Mutating a minibinder against a thioredoxin-like protein

The starting design is a helical minibinder of 74 residues that lies across helices, strands and loops of its target, a thioredoxin-like fold domain-containing protein from Bacteroidota. Nothing here is measured: every structure and every outcome is a computed prediction.

Target sequence: MKSISSYLLLVLILVINTKGFSQQKTQVKWLTVEQMDKLYTKNPKKILWKVYSKDCHYCHDFEEKVLKIPAIATYINQNYYPVLLDAFDASPVTFAGHTYESKDKMNPMATHLLKGTIKFPTLVFVDEQLKMLNFLQGYYEAPNIEMVLHYFGDNAYKTVSWNDFQTNFAKKK

Starting binder sequence: MRREKARALLDEFREKYGKDESAYETMLSLIDQPDFENVESEHYRRFVFRLSFFAFANGVDLSDAAREIRERLA

Predicted starting complex, target first:
Amino acid sequence: MKSISSYLLLVLILVINTKGFSQQKTQVKWLTVEQMDKLYTKNPKKILWKVYSKDCHYCHDFEEKVLKIPAIATYINQNYYPVLLDAFDASPVTFAGHTYESKDKMNPMATHLLKGTIKFPTLVFVDEQLKMLNFLQGYYEAPNIEMVLHYFGDNAYKTVSWNDFQTNFAKKK
Amino acid sequence: MRREKARALLDEFREKYGKDESAYETMLSLIDQPDFENVESEHYRRFVFRLSFFAFANGVDLSDAAREIRERLA
């Protein structure tokens, strides 16, 4: 009686532990434009756009080496609505019952986020009122991205210059 | 009053950027909600958001679109 129950309990514990080991690590929970629409209208947050292309080597490295750092991914997920756009996905995009057709073989939503320069990855920071705050084109190292994320996400940009923020942010780390 | 401004603005967008009856009816349903006159309501925010992105998809800077739409509805 006890011996059979002990084996069943041991096997159950091993199965539970195996499932725990397979859990995915924290990463940015990228949204579509339609998913962001539903979330933003109920609870406005800043929007972080990432525009990439599938053939972009720097985009892959940026995602793997910078955006998968747990502190960065967690901060993005908590303080922004992160939206991912493939710049050259010419598929029509349906949003709010309207189908947006590609122009020039580009993603209908991506064209103006690139500011006339085809460069990847591009990050675009948009505030809760849809004002564009800043955009970054190219690969940036994790410490720089973390500072920029906090500068906008903590609302520091409303009262503190970038130079003062960088100085103070470095002291706190 | 905000409803009438919003309806006029939506009609301008249809004329300028082309007609889509499904999108138009969706946007009208937001305007008709009782709380639309409140700028903090979900329906007002959704109207501004969707109309801004419609303009953006048609080549208008997103910041300019959102600002101009809010000003027209003020």
């Amino acid at each position: 009686m006890k011996s059979i129950s002990s084996y069943l309990l041991l096997v159950l514990i091993l199965v539970i532990n195996t499932k725990g080991f397979s859990q995915q690590k924290t990463q940015v929970k990228w949204l579509t434009v339609e998913q962001m629409d539903k979330l933003y209208t109920k609870n406005p947050k800043k929007i972080l756009w990432k525009v990439y292309s599938k053939d972009c080597h720097y985009c892959h490295d940026f995602e793997e080496k910078v955006l998968k750092i747990p502190a960065i991914a967690t901060y993005i997920n908590q303080n922004y609505y992160p939206v991912l756009l493939d710049a050259f996905d010419a598929s029509p995009v349906t949003f709010a019952g309207h189908t947006y057709e590609s122009k020039d073989k580009m993603n209908p939503m991506a064209t103006h986020l690139l500011k006339g320069t085809i460069k990847f990855p591009t990050l675009v920071f948009v505030d809760e009122q849809l004002k564009m705050l800043n955009f970054l084109q190219g690969y940036y190292e994790a410490p720089n991205i973390e500072m920029v994320l906090h500068y906008f996400g903590d609302n520091a940009y409303k009262t503190v210059s970038w130079n003062d923020f960088q100085t103070n942010f470095a002291k706190k780390k | 009053m905000r409803r009438e401004k919003a309806r006029a603005l939506l009609d301008e967008f249809r004329e300028k950027y082309g007609k889509d009856e499904s999108a138009y009816e969706t946007m009208l349903s937001l305007i008709d909600q009782p709380d639309f006159e409140n700028v903090e309501s979900e329906h007002y925010r959704r109207f501004v958001f969707r109309l801004s992105f419609f303009a953006f998809a048609n080549g208008v800077d997103l910041s300019d679109a959102a600002r101009e739409i809010r000003e027209r509805l003020a």

The binder's third helix supplies most of the interface. At one end, Glu42, Arg45 and Arg46 meet the target around Thr41. In the middle, the binder's Phe49, Arg50 and Phe53 gather around target Phe95, and farther along its Phe56 reaches target His112 and Leu113. On one flank, binder Asp20 and Ala23 touch target His98. On the other, the fourth helix follows the target loop from Gln129 to Met132.

Trial 1 makes the mutation Arg50→Tyr in the third helix. The arginine forms a salt bridge with target Asp37 and rests against Phe95 and Ala96. Predicted binding is stronger, and this becomes the best design so far. The tyrosine keeps the same neighbours and hydrogen bonds to Asp37, while binder Arg46 takes over the salt bridge. Binder Ser22 also gains a hydrogen bond to the backbone of target Gly97, and binder Thr26 meets target Ala96. Tyrosine probably suits this mixed site by offering a ring to the nonpolar residues and a hydroxyl to the acid.

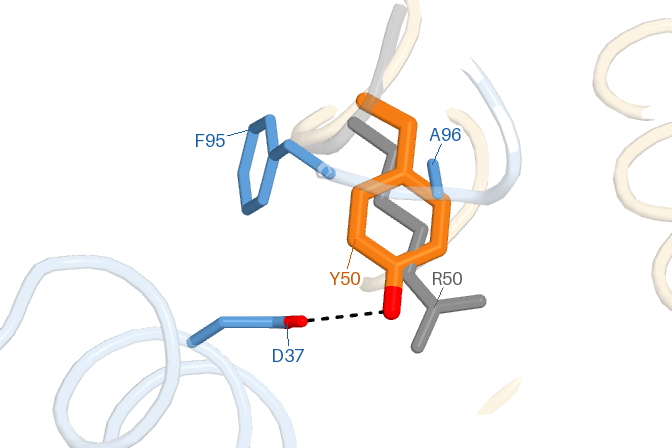
Arg50→Tyr, with the old side chain in gray, the new one in orange, and target Asp37, Phe95 and Ala96 in blue. The close-ups each come from a single predicted structure, whose polar contacts are dashed; only those that persist from model to model count as bonds in the text.

Trial 2 combines Arg45→Ile and Ser63→Asn. Arg45 lies against target Thr41 and Pro44 and hydrogen bonds to the backbone of Lys42. Ser63, in the fourth helix, touches target Lys131 and bonds to the backbone of Met132. Predicted affinity falls sharply, and the variant cannot be placed reliably on the target. Either mutation could break a backbone hydrogen bond, since isoleucine has no polar side chain and asparagine reaches farther than serine.

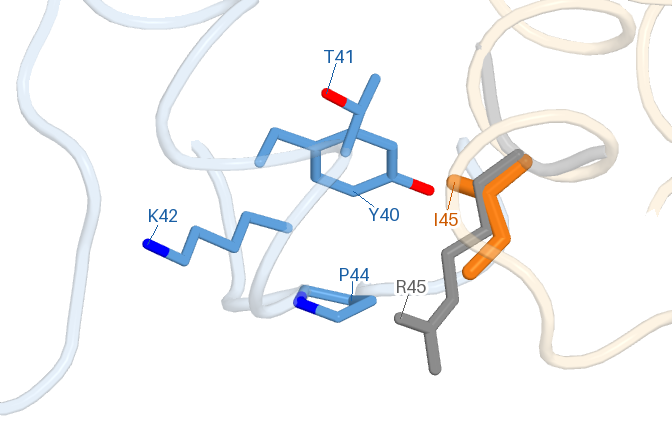
Arg45→Ile laid onto the earlier design's pose, beside target Thr41, Lys42 and Pro44.

Trial 3 pairs Ala23→Leu with Ser63→Glu. Ala23, in the second helix, touches target His98, while Ser63 holds the backbone of target Met132. The pair is expected to hurt badly, and no dependable binding arrangement emerges. A charged glutamate cannot donate a hydrogen bond as serine does, which is a plausible cause, though this trial cannot separate the mutations.

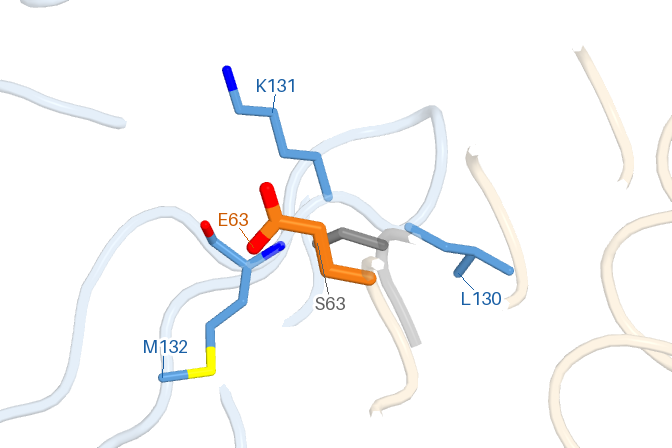
Ser63→Glu beside target Leu130, Lys131 and Met132.

Trial 4 makes Arg45→Leu and Tyr50→Phe. The old side chains hydrogen bond to the target's Lys42 backbone and to its Asp37, respectively. The variant is far inferior by the score, and its position on the target is uncertain. Both replacements remove hydrogen bonding groups, so either or both may be responsible.

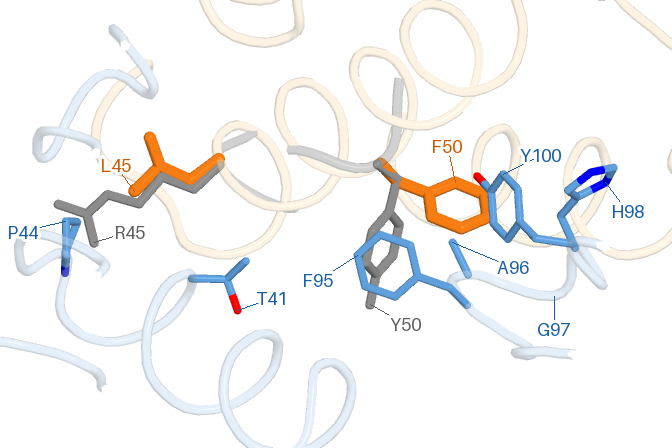
Arg45→Leu and Tyr50→Phe laid onto the earlier design's pose, with target Thr41, Pro44, Phe95 and Ala96.

Trial 5 brings in Ala23→Phe and Phe56→Leu. Ala23 sits by target His98, and Phe56 contacts target His112, Leu113 and Met132. Predicted binding is about the same, so neither mutation is kept. Phe23 touches target Ala96 as well as His98, while Leu56 retains only His112, including a backbone hydrogen bond. Binder Leu62 shifts from target Met132 to Val126, and binder Phe54 leaves target Tyr100. Gains and losses in packing may simply cancel.

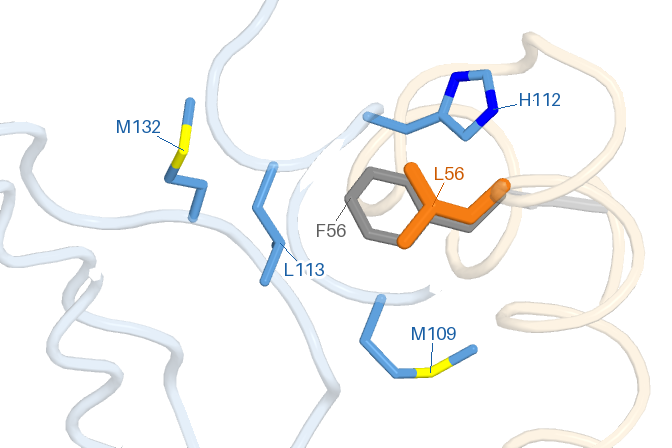
Phe56→Leu among target Met109, His112, Leu113 and Met132.

Trial 6 tests Arg70→Ile alone. This fourth-helix arginine lies along target Gln129 and hydrogen bonds to both its side chain and its backbone. The modelled interaction gets much weaker, leaving no trustworthy picture of the complex. An isoleucine side chain can make neither bond, which suggests that they anchor this end of the binder.

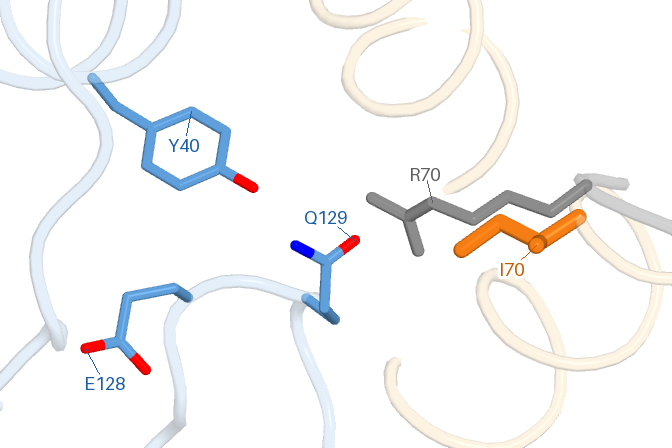
Arg70→Ile near target Tyr40, Glu128 and Gln129.

Trial 7 makes the single mutation Arg45→Phe, replacing the arginine that meets target Thr41, Pro44 and the Lys42 backbone. Predicted binding is far weaker, and the binder has no well-defined placement. This time the loss belongs to position 45 alone. Phenylalanine, like isoleucine and leucine before it, offers no side-chain donor to the target backbone, and nonpolar bulk seems a poor substitute.

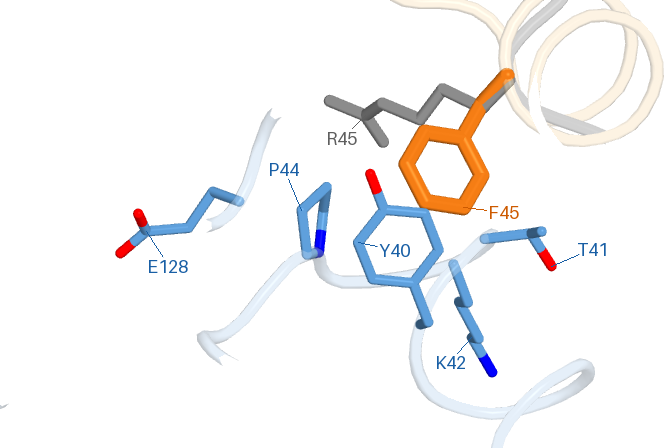
Arg45→Phe laid onto the earlier design's pose, near target Tyr40, Thr41, Lys42 and Pro44.

Trial 8 joins Tyr50→Phe to Phe56→Gln. Tyr50 bonds to target Asp37, and Phe56 covers target His112, Leu113 and Met132. Predicted affinity falls steeply, with the complex too uncertain to read contacts from. The cost could come from removing the hydroxyl beside Asp37, from putting a polar amide on a largely nonpolar patch, or from both.

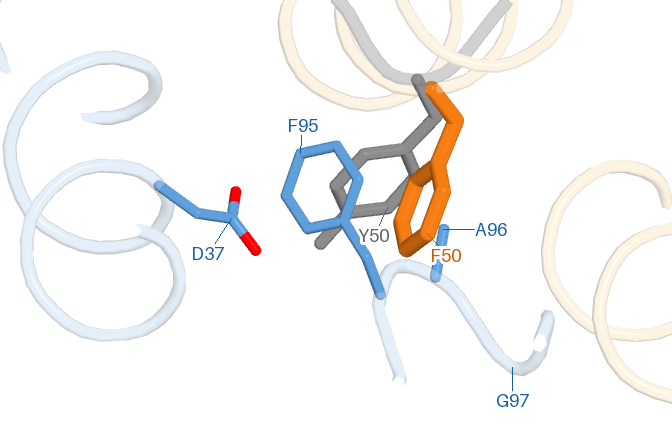
Tyr50→Phe laid onto the earlier design's pose, with target Asp37, Phe95, Ala96 and Gly97.

Trial 9 makes Ala23→Leu and Phe49→Leu. Ala23 touches target His98, while Phe49 sits among target Met36, Asp37, Tyr40, Thr41 and Leu130. The variant is superior by the score, and both mutations join Tyr50 in the best design so far. Leu23 stays on His98. Leu49 gives up Met36 and Thr41 but reaches target Phe95. Elsewhere, binder Thr26 and Phe54 lose their hold on target Ala96 and Tyr100, respectively. The leucines may fit their sites more comfortably, though neither can be credited alone. Since Leu23 is tolerated here, Ser63→Glu looks the likelier culprit in trial 3.

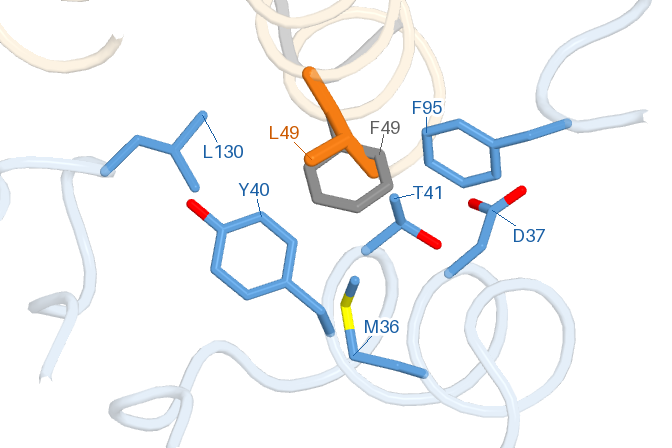
Phe49→Leu among target Met36, Asp37, Tyr40, Thr41, Phe95 and Leu130.

Trial 10 combines Met27→Leu in the second helix with His43→Glu in the third. Neither old residue makes lasting contact with the target. Predicted affinity rises, and both mutations are carried forward. The new residues make no lasting contact either, and binder Glu42 loses its touch on target Thr41, so the contacts do not explain the gain. An effect on the binder's own helices is one possibility.

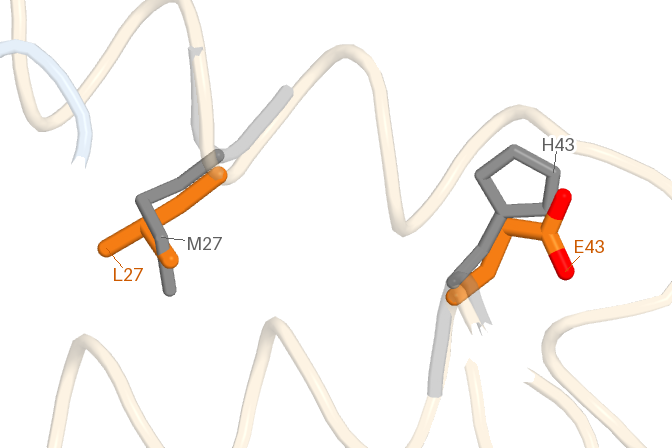
Met27→Leu and His43→Glu, with no target residue close enough to be drawn.

Trial 11 makes Leu23→Ile and Thr26→Ile in the second helix. Leu23 rests on target His98, and Thr26 only grazes target Ala96. The modelled interaction is essentially unchanged, and the best design so far stands. Ile23 keeps His98 and Ile26 meets target Gly97, but binder Asp20 loses its hydrogen bond and packing with His98. The new contact may only offset that loss.

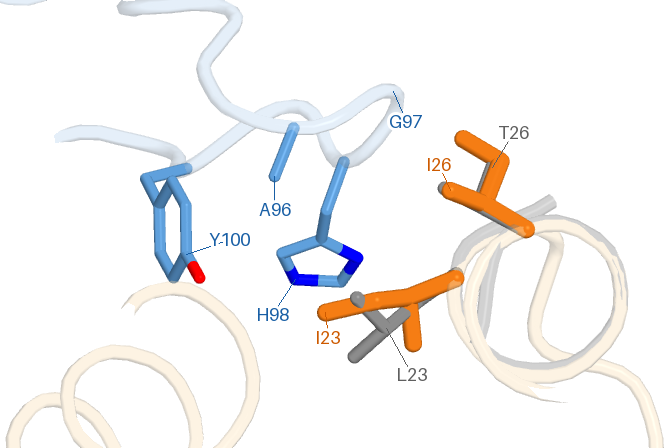
Leu23→Ile and Thr26→Ile beside target Ala96, Gly97, His98 and Tyr100.

Trial 12 pairs Leu30→Ala in the second helix with Asn58→Gln in the third. Neither old side chain consistently touches the target. Predicted affinity stays about level, and the mutations are not kept. The replacements also remain out of steady contact. Binder Leu62 gains target Val126 while binder Arg46 loses target Thr41, an exchange that appears to matter little.

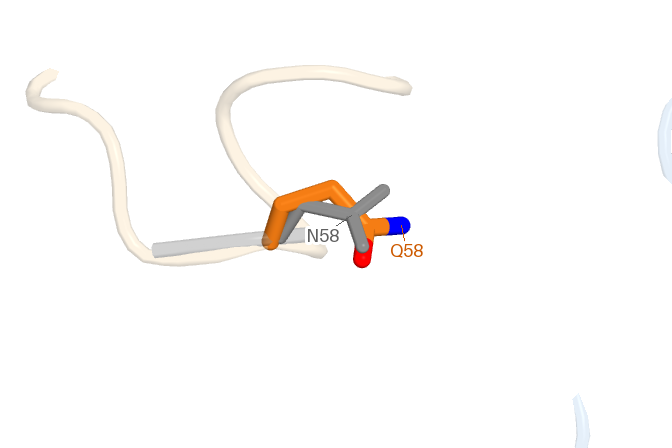
Asn58→Gln, with no target residue near enough to be shown.

Trial 13 introduces Leu23→Met and Phe54→Arg, at positions that both lean on target His98. Predicted binding is weaker. Met23 still touches His98, and Arg54 hydrogen bonds to it and reaches target Tyr100, so the contacts alone do not account for the decline. Holding a charge beside these rings may cost more in lost water than the new bond repays, though the flexible methionine could also contribute.

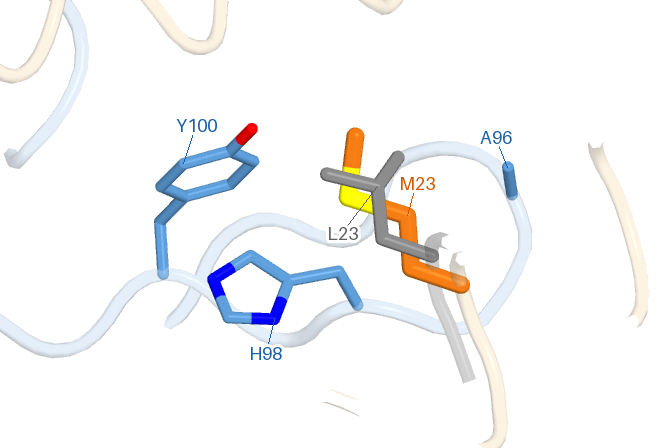
Leu23→Met near target Ala96, His98 and Tyr100.

Trial 14 tests Arg70→Leu. In the best design so far, the arginine lies against target Gln129 and bonds to its backbone. The mutation is expected to hurt greatly. Leucine still touches Gln129, but the hydrogen bond is gone. Together with the isoleucine result, this suggests that the site needs arginine's polar tip, and perhaps its charge, in addition to packing.

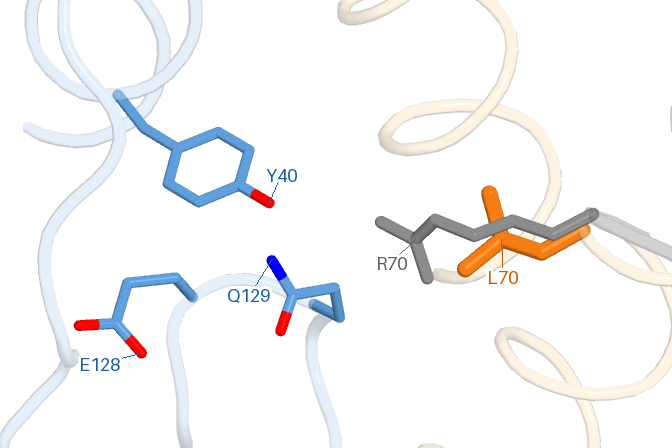
Arg70→Leu near target Tyr40, Glu128 and Gln129.

Trial 15 makes Leu49→Glu and Tyr50→Met. Leu49 nestles among target Asp37, Tyr40, Phe95 and Leu130, while Tyr50 bonds to Asp37 and covers Phe95 and Ala96. The modelled interaction gets far weaker, and no reliable complex results. Glutamate would bring a negative charge into a mostly nonpolar site beside an acid, and methionine lacks tyrosine's hydroxyl. Either could unsettle the centre of the interface.

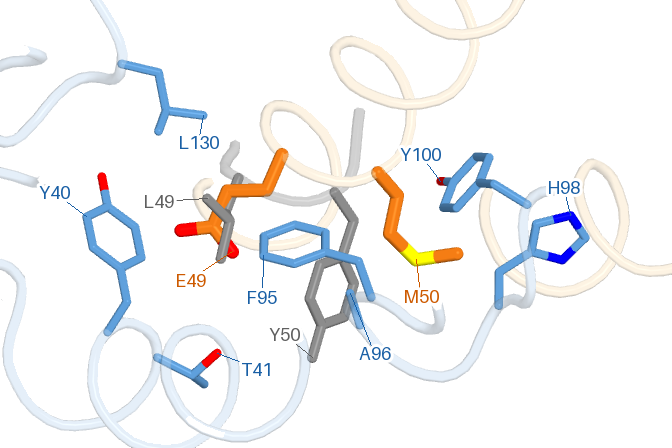
Leu49→Glu and Tyr50→Met with target Tyr40, Phe95, Ala96 and Leu130.

Trial 16 makes Glu42→Phe near the start of the third helix, where the glutamate touches target Lys42. The variant is markedly inferior by the score. The phenylalanine rests on target Thr41 instead, and binder Arg45 loses its hydrogen bond to the Thr41 backbone. The ring may disturb that anchor, and the mutation also removes a negative charge that probably complements the lysine.

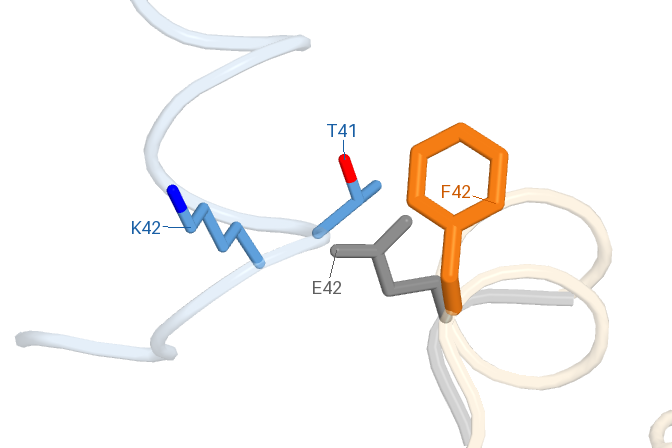
Glu42→Phe beside target Thr41 and Lys42.

Trial 17 combines Leu49→Arg and Tyr50→Phe. Both old residues contact target Asp37 and Phe95, with the leucine also reaching Tyr40 and Leu130. Predicted binding is much weaker, and where the binder sits is unclear. Arginine, like glutamate, may be too polar for position 49. Every variant with Phe50 has also fared badly, though always alongside another mutation, so the blame cannot be divided.

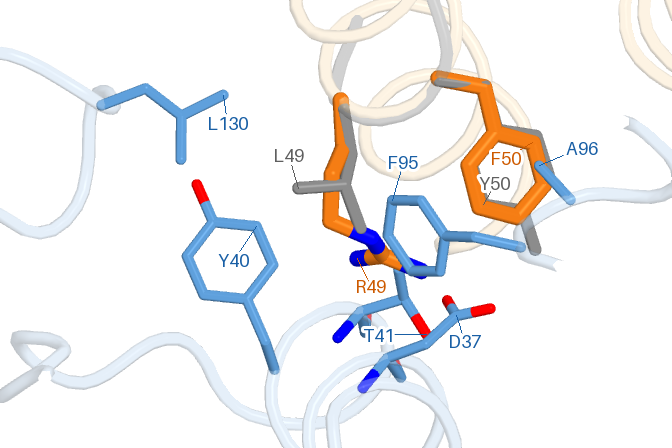
Leu49→Arg and Tyr50→Phe laid onto the earlier design's pose, with target Asp37, Tyr40, Phe95 and Leu130.

The best design overall comes from trial 10 and carries Ala23→Leu, Met27→Leu, His43→Glu, Phe49→Leu and Arg50→Tyr. Its predicted binding is far stronger than that of the starting design, and its interface is modelled with confidence.

Final binder sequence: MRREKARALLDEFREKYGKDESLYETLLSLIDQPDFENVESEEYRRFVLYLSFFAFANGVDLSDAAREIRERLA

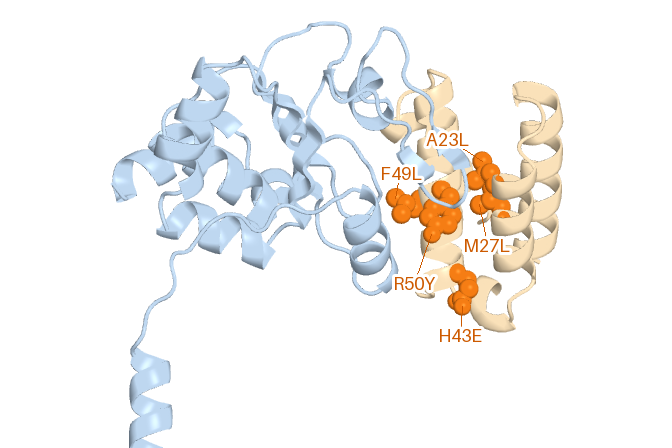
The whole final complex, with the target in pale blue, the binder in pale orange and the side chains that differ from the start as orange spheres.

Against this target, the predictions favor a largely nonpolar centre held between polar anchors. In the centre, they favor leucine at binder position 49 against target Tyr40, Phe95 and Leu130, and tyrosine at 50, which packs while hydrogen bonding to target Asp37. Binder Phe53, never varied, covers target Trp49 and Phe95. Nonpolar side chains at binder positions 23 and 54 meet target His98, and another at 56 meets target His112 and Leu113, with some apparent freedom of shape at 23 and 56.

Around that centre, the predictions favor side chains that hydrogen bond to the target's backbone: binder Arg45 to Thr41 and Lys42, binder Arg70 to Gln129 and, on less direct evidence, binder Ser63 to Met132. The clearest things to avoid are nonpolar replacements for either arginine and phenylalanine in place of binder Glu42. The paired mutations also caution against a charge at 49 or 54, a polar side chain at 56, a larger one at 63, and loss of the tyrosine hydroxyl at 50.